A helical minibinder for a Cohnella nucleotidyltransferase-like protein

The site on this nucleotidyltransferase-like protein from Cohnella mixes exposed leucines with many acidic side chains and a pair of arginines. Covering a leucine is generally favorable, whereas covering a charge strips away water that must be replaced by a suitable partner. A binder here meets both kinds of chemistry at close quarters.

The target sequence is: MLNLPESIMERIISILSKERNVEKVILFGSRARGDARSNSDIDLALIGDNIPLSLHTKLRDNVGLYSLDIVRMNELDDELLLESINKDGILLYSRDEAAALAPHG

The starting design, a minibinder of 79 residues, is: QNSLELSFILIFFLSFLRSIYSKYPGSREIRRFYEDVVSELIEVYEEVDSPDELIEEARKYVELFLDFIRKRLRRKRRQ

Predicted structure:
Amino acid sequence: MLNLPESIMERIISILSKERNVEKVILFGSRARGDARSNSDIDLALIGDNIPLSLHTKLRDNVGLYSLDIVRMNELDDELLLESINKDGILLYSRDEAAALAPHG
Amino acid sequence: QNSLELSFILIFFLSFLRSIYSKYPGSREIRRFYEDVVSELIEVYEEVDSPDELIEEARKYVELFLDFIRKRLRRKRRQ
Repeated sequence: MLNLPESIMERIISILSKERNVEKVILFGSRARGDARSNSDIDLALIGDNIPLSLHTKLRDNVGLYSLDIVRMNELDDELLLESINKDGILLYSRDEAAALAPHG
Repeated sequence: QNSLELSFILIFFLSFLRSIYSKYPGSREIRRFYEDVVSELIEVYEEVDSPDELIEEARKYVELFLDFIRKRLRRKRRQ
């Protein structure tokens, strides 16, 4: 159970999907495992090259009182965290999948 | 007037960020995040014309960096 308002999730995806350098967004951590409390972090792994840091501040301004933990997967040097994300992560958004559904990408 | 005050505010926050970063010299992930935070703070400095706006935005970046560090350390301790 994500234990997160749908409107917060929609805002997160809306913001992230507009950034062309974001290829995939993966939810991880306690919310992805199903043991989150209401005050748990929203843990997001972003896949993509050259994702601007301004995206982090924009997200923080749009998630109310929730705390964000954002990692950029291609810059992560923590192998145990990578394994956890691969094991428990929930794909929230994929740019390539969205482009495949559009008439001209 | 405001440009001199803005410069002093920028230097204060950059010095503060550097003092935090200097505690973690061996991490590539922390170094890259630090460099991004510094770059974004300089961009904000170039765009705003109010000391209060600069302080407000700079505090967000410092909090972002501190939170990033804290969460990474917490994850390492659990592992």

All structures and binding outcomes described here are computed predictions, and none comes from an experiment.

The binder meets the target with its second and third helices. Its F33, V37, Y61 and L64 gather around target L53, while basic residues late in the third helix reach target D41, D69 and D77. Each trial makes one or more swaps in the reference, the best design so far.

The first trial is D36Q+F68Y. In terms of predicted binding, it improves on the starting design. In the second helix, binder D36 forms a salt bridge with target R72 but lies near the like charge of target E75. Glutamine still touches target L53 and hydrogen bonds to R72 and the backbone of I51, plausibly keeping a polar link without the repulsion. Binder S27 and E29 also gain contacts with target D77. Position 68 has no steady target contact, though its contribution cannot be separated. Both swaps are kept.

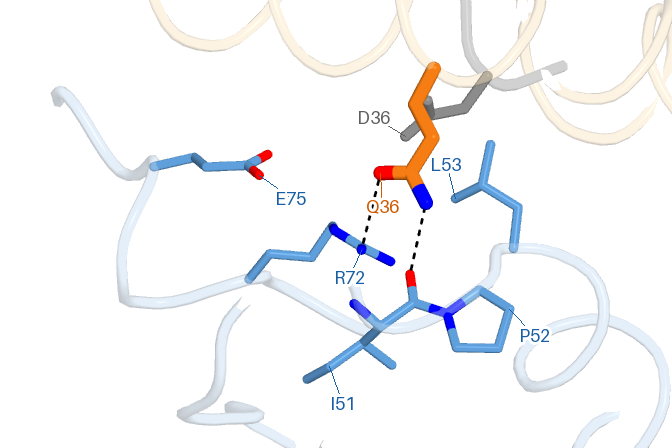
D36Q beside target I51, P52, L53, R72 and E75, with the old side chain gray, the new one orange and target residues blue. The close-ups each come from a single predicted structure, whose polar contacts are dashed; the text counts only contacts that most of the models share.

Taken on its own, E40W appears in the model to disfavor binding strongly. Binder E40 rests against target P52 and L53 and hydrogen bonds to the L53 backbone. With tryptophan, no reliable bound arrangement emerges. The bulky ring probably neither fits here nor replaces glutamate as a hydrogen bond acceptor, and E40 stays.

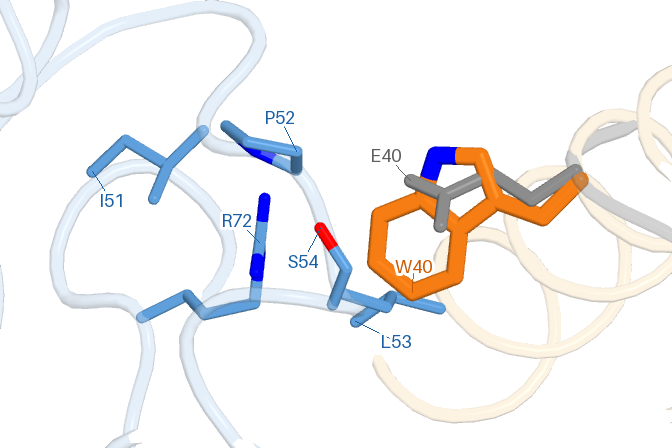
E40W laid onto the earlier design's pose, with target I51, P52, L53, S54 and R72.

Y45A leaves the predicted hold on the target about as it was. Neither side chain at this second-helix position makes steady contact with the target, so the ring seems dispensable for recognition. The reference is unchanged.

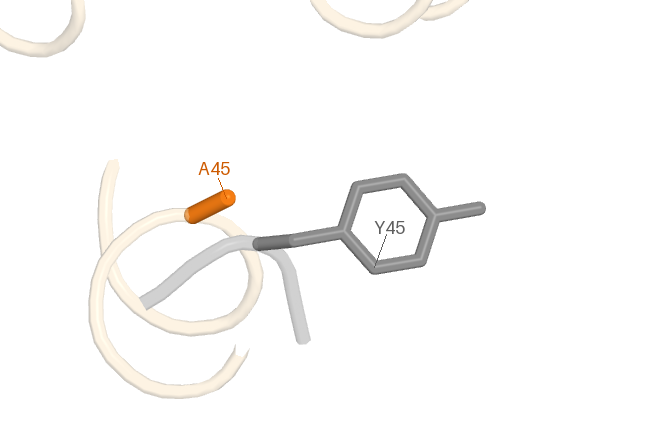
Y45A, with no target residue close enough to draw.

The outcome of V37L is a predicted gain in binding. Both residues lie against target L53 from the second helix. Leucine reaches further and generally suits a helix better than valine, either of which could explain the gain. L37 is carried forward.

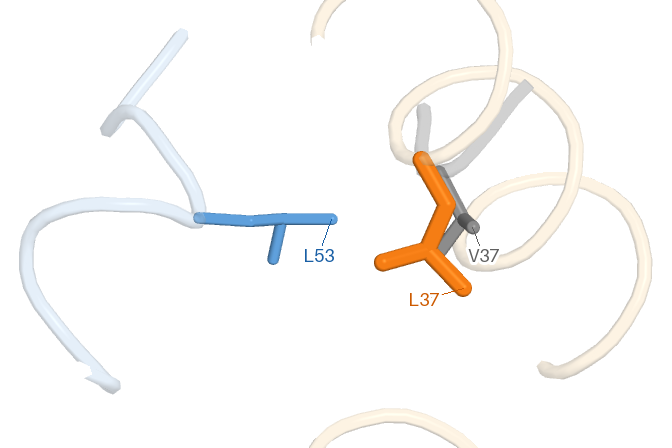
V37L beside target L53.

In terms of computed binding, S39K+V62A is an improvement over the reference. These positions, in the second and third helices, have no steady target contact before or after. Binder R32 gains a hydrogen bond to the backbone of target E75, while binder E29 loses one to the backbone of target D77. That exchange does not clearly explain the result. Both swaps are kept.

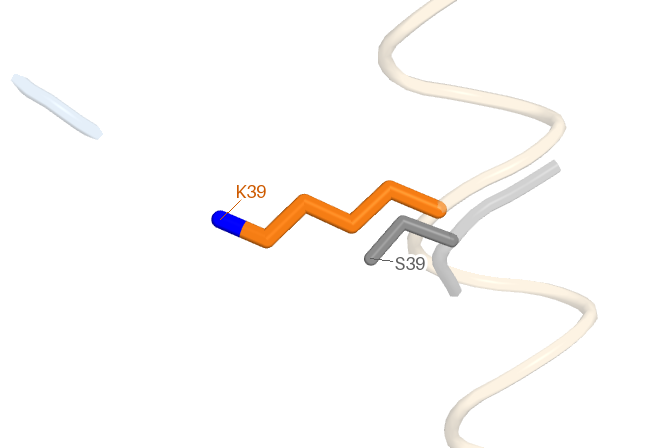
S39K, with no target residue close enough to draw.

Taken together, E29K+L37Y+Q79A appears to disfavor modelled binding heavily. In the reference, binder E29 touches target L76 and hydrogen bonds through its backbone to D77, binder L37 covers target L53, and binder Q79 hydrogen bonds to target D78. The variant cannot be placed on the target with confidence, and no single swap can be blamed. All are dropped.

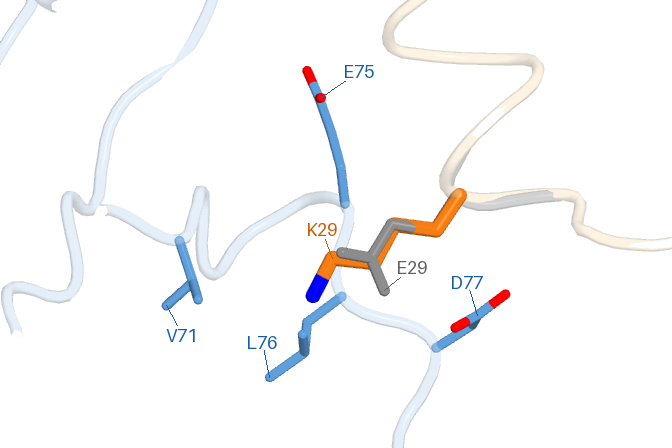
E29K laid onto the earlier design's pose, with target V71, E75, L76 and D77.

L64Q leaves the predicted hold much looser. From the third helix, binder L64 nestles among target L53, H56 and T57. Glutamine still touches L53 and adds a hydrogen bond to its backbone, but loses the other two residues. A new polar bond is apparently poor compensation for fitted nonpolar packing, and leucine stays.

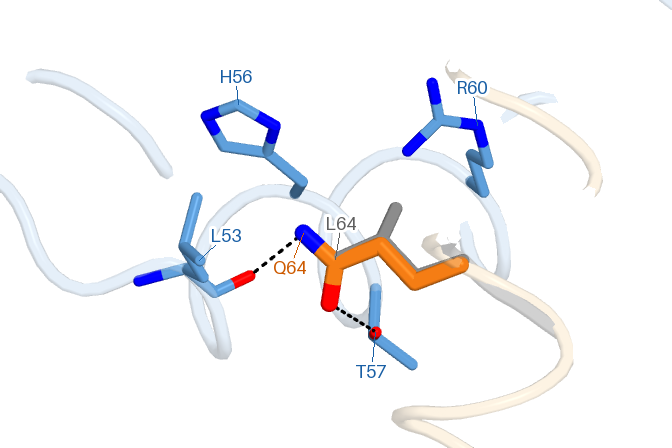
L64Q among target L53, H56, T57 and R60.

The outcome of R75F is a predicted loss of binding. Late in the third helix, binder R75 pairs with target D69 and leans on L81, a double role suited to a long side chain with a charged tip. Phenylalanine keeps neither contact, and binder L64 also loses touch with target L53. New salt bridges elsewhere seem not to make up the difference, so the swap is discarded.

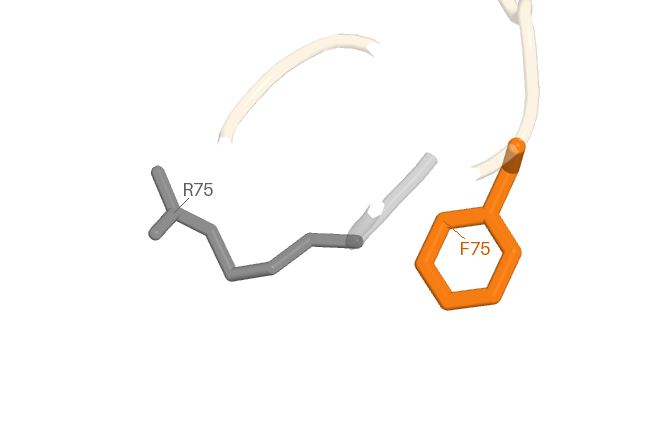
R75F, with the old binder laid onto the new pose and no target residue close enough to draw.

For expected binding, L54Y+R74K is a step forward from the reference. Both swaps lie in the third helix. Lysine preserves the salt bridge to target D41, and binder position 54 has no steady target contact with either side chain. A salt bridge appears between binder K60 and target D61, which may help, although neither swap can be credited alone. The pair joins the reference.

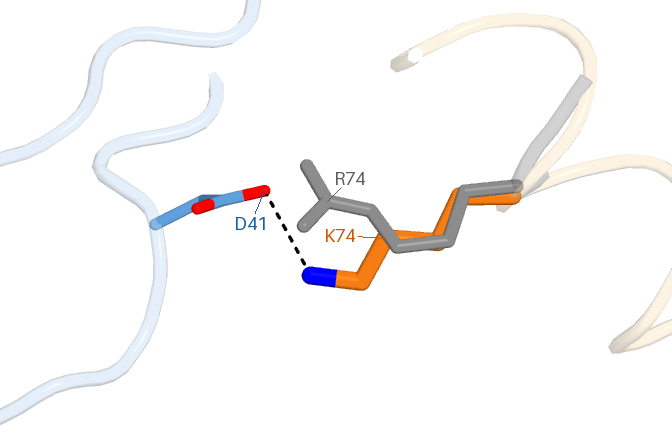
R74K beside target D41.

As a pair, L64V+R75I appears to weaken predicted binding greatly. The shorter valine keeps target H56 and T57 but no longer reaches L53. Isoleucine keeps target L81 but cannot form the salt bridge to D69. Both losses echo the single swaps at these positions, though their shares are unknown. The reference stands.

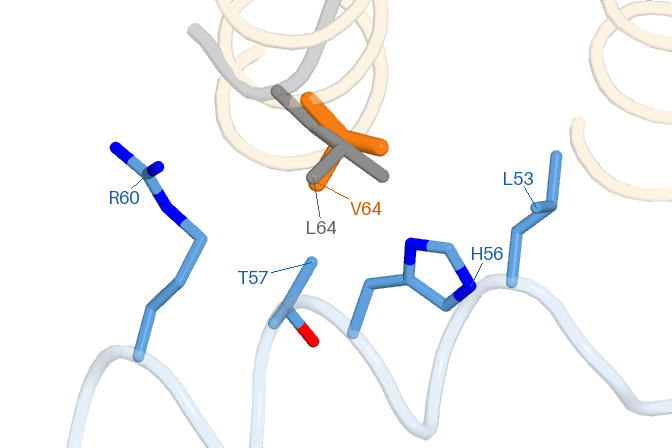
L64V among target L53, H56, T57 and R60.

R32L leaves the modelled hold tighter. Arginine and leucine both lie against target E75 from the second helix, and the arginine makes no salt bridge in the reference, so its charge may be unnecessary. Elsewhere contacts are only lost, including the bridge from binder K76 to target D78, which leaves the gain unexplained. L32 is kept.

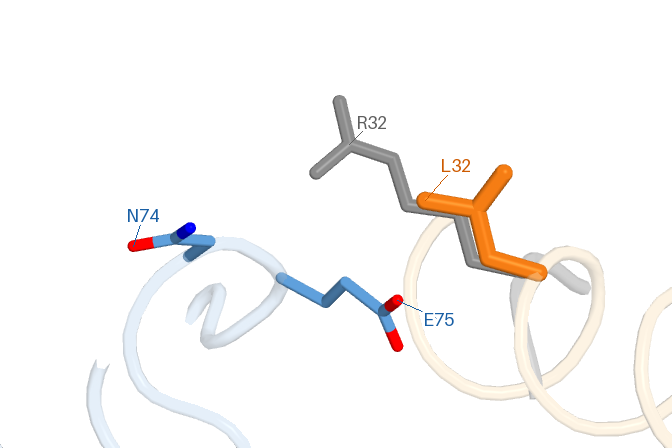
R32L beside target N74 and E75.

The outcome of L17I+L66V+L73A is a computed gain in binding. Position 17 is in the first helix and the others are in the third, all without steady target contact before or after. The bridge from binder K76 to target D78 returns, perhaps through a shift in how the helices sit together. All three swaps are carried forward.

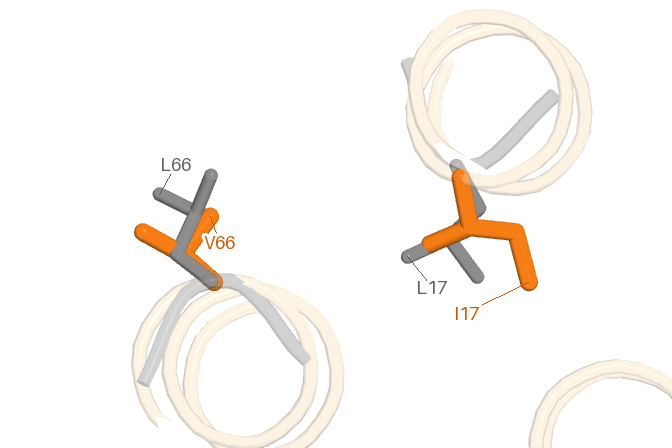
L17I and L66V, with no target residue close enough to draw.

In terms of predicted binding, K60D+Y61F+R75K is a large step backward. In the reference, binder K60 touches target T57 and pairs with D61, binder Y61 covers target L53 and S54, and binder R75 engages target D69 and L81. The variant yields no dependable complex. Aspartate facing target D61 is a plausible source of repulsion, but the lost hydroxyl or shortened basic side chain could also matter. None is kept.

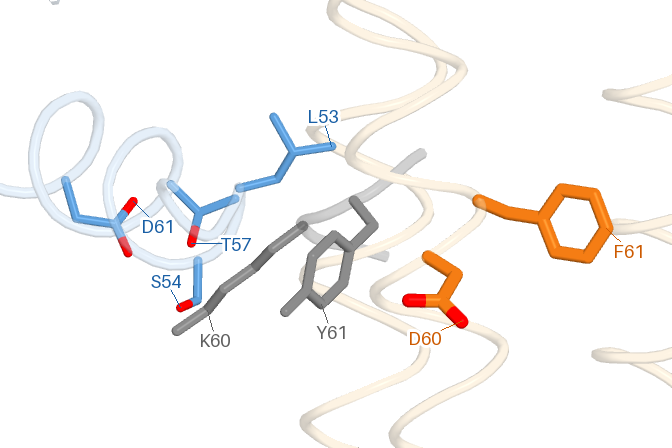
Y61F and K60D laid onto the earlier design's pose, with target L53, S54, T57 and D61.

Taken together, E29I+K74F appears to disfavor computed binding strongly. Binder E29 fits against target L76 and D77 and hydrogen bonds with D77 despite their like charges, whereas isoleucine only grazes this loop. Phenylalanine gives up the salt bridge to target D41, and binder R72 loses its bridge to target D77. Polar links thus fail in two regions, either of which could account for the result. The pair is dropped.

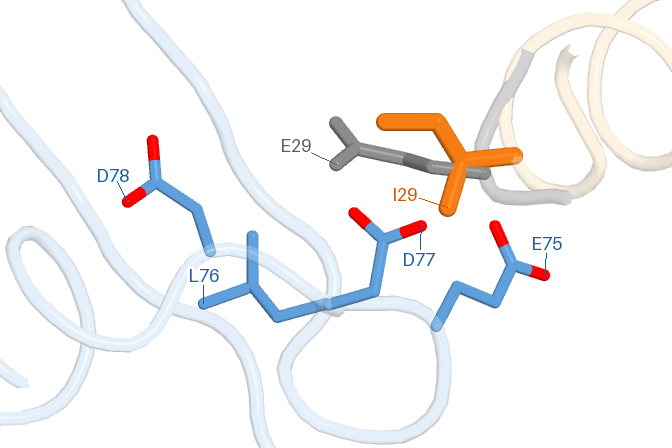
E29I beside target E75, L76, D77 and D78.

E29M leaves the predicted hold far looser. Methionine removes the like charge near target D77, yet the binder no longer settles into a trustworthy position. This single swap shows that position 29 matters in itself, and suggests that glutamate's hydrogen bonding to the loop backbone outweighs the repulsion. E29 stays.

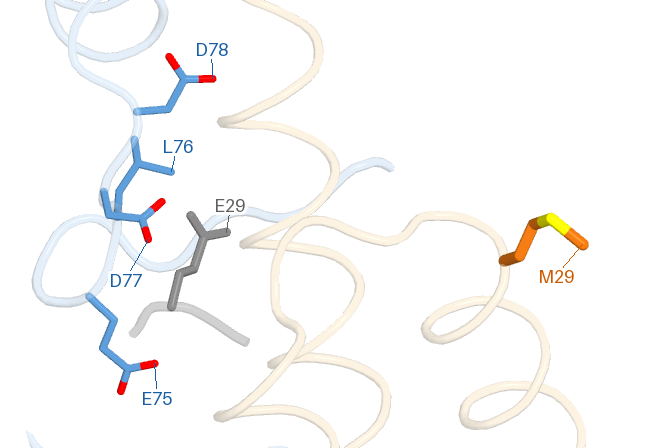
E29M laid onto the earlier design's pose, with target E75, L76, D77 and D78.

The outcome of L32G+K71S is a large predicted loss of binding. Glycine scarcely reaches target E75, where leucine rests, and may also destabilize the helix. Binder K71 lies along target D41 and D69 and hydrogen bonds to S67 and the L68 backbone, while the short serine only brushes target R60 and D69. Either truncation could be responsible, and neither is kept.

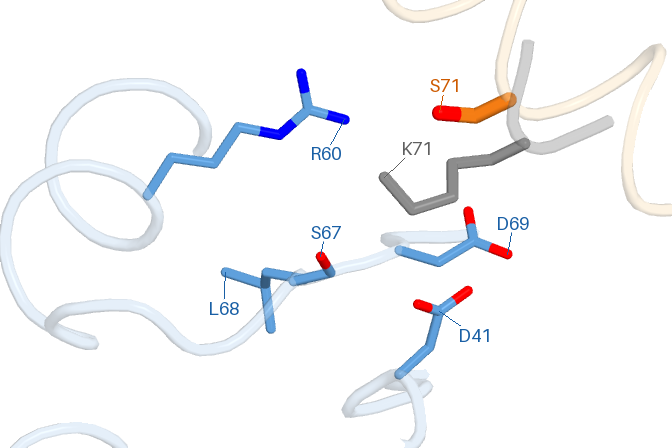
K71S among target D41, R60, S67, L68 and D69.

The best design overall is the reference established in the twelfth trial. It carries L17I+R32L+D36Q+V37L+S39K+L54Y+V62A+L66V+F68Y+L73A+R74K, has a confidently modelled interface, and is predicted to bind far better than the start.

Its sequence is: QNSLELSFILIFFLSFIRSIYSKYPGSREIRLFYEQLVKELIEVYEEVDSPDEYIEEARKYAELFVDYIRKRAKRKRRQ

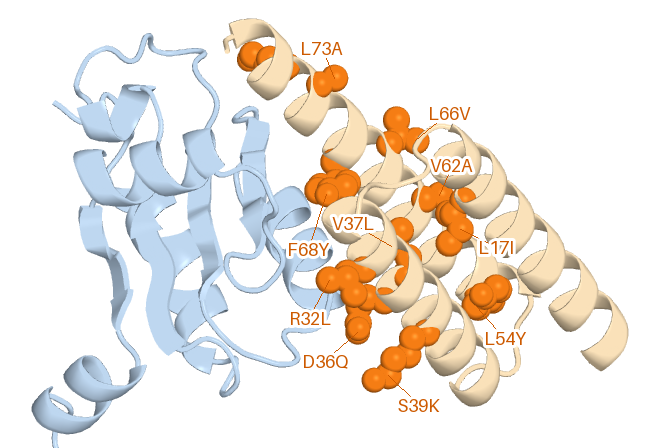
The whole final complex, with the target pale blue, the binder pale orange and side chains that differ from the start as orange spheres.

The predictions favor a nonpolar cluster around target L53, built from binder F33, L37, Y61 and L64, with direct support for leucine at 37 and 64. At its edge they favor glutamate at binder positions 29 and 40, where it can hydrogen bond to the target's backbone, and leucine at 32. Neutral glutamine seems to suit position 36, although it is never tested alone and retains only its contact with target L53 in the final model.

Along the third helix, the favored designs present long basic side chains to the target's acids: binder K60 to D61, K71 to the region around D69, R72 to D77, K74 to D41, R75 to D69 and K76 to D78. Of these, only R75 is tested by a single swap. The predictions argue against a bulky ring at binder position 40, a polar residue at 64, and nonpolar replacements at 29 or 75. Less directly, they also warn against shortening L64 or removing or reversing the other positive charges tested on that face.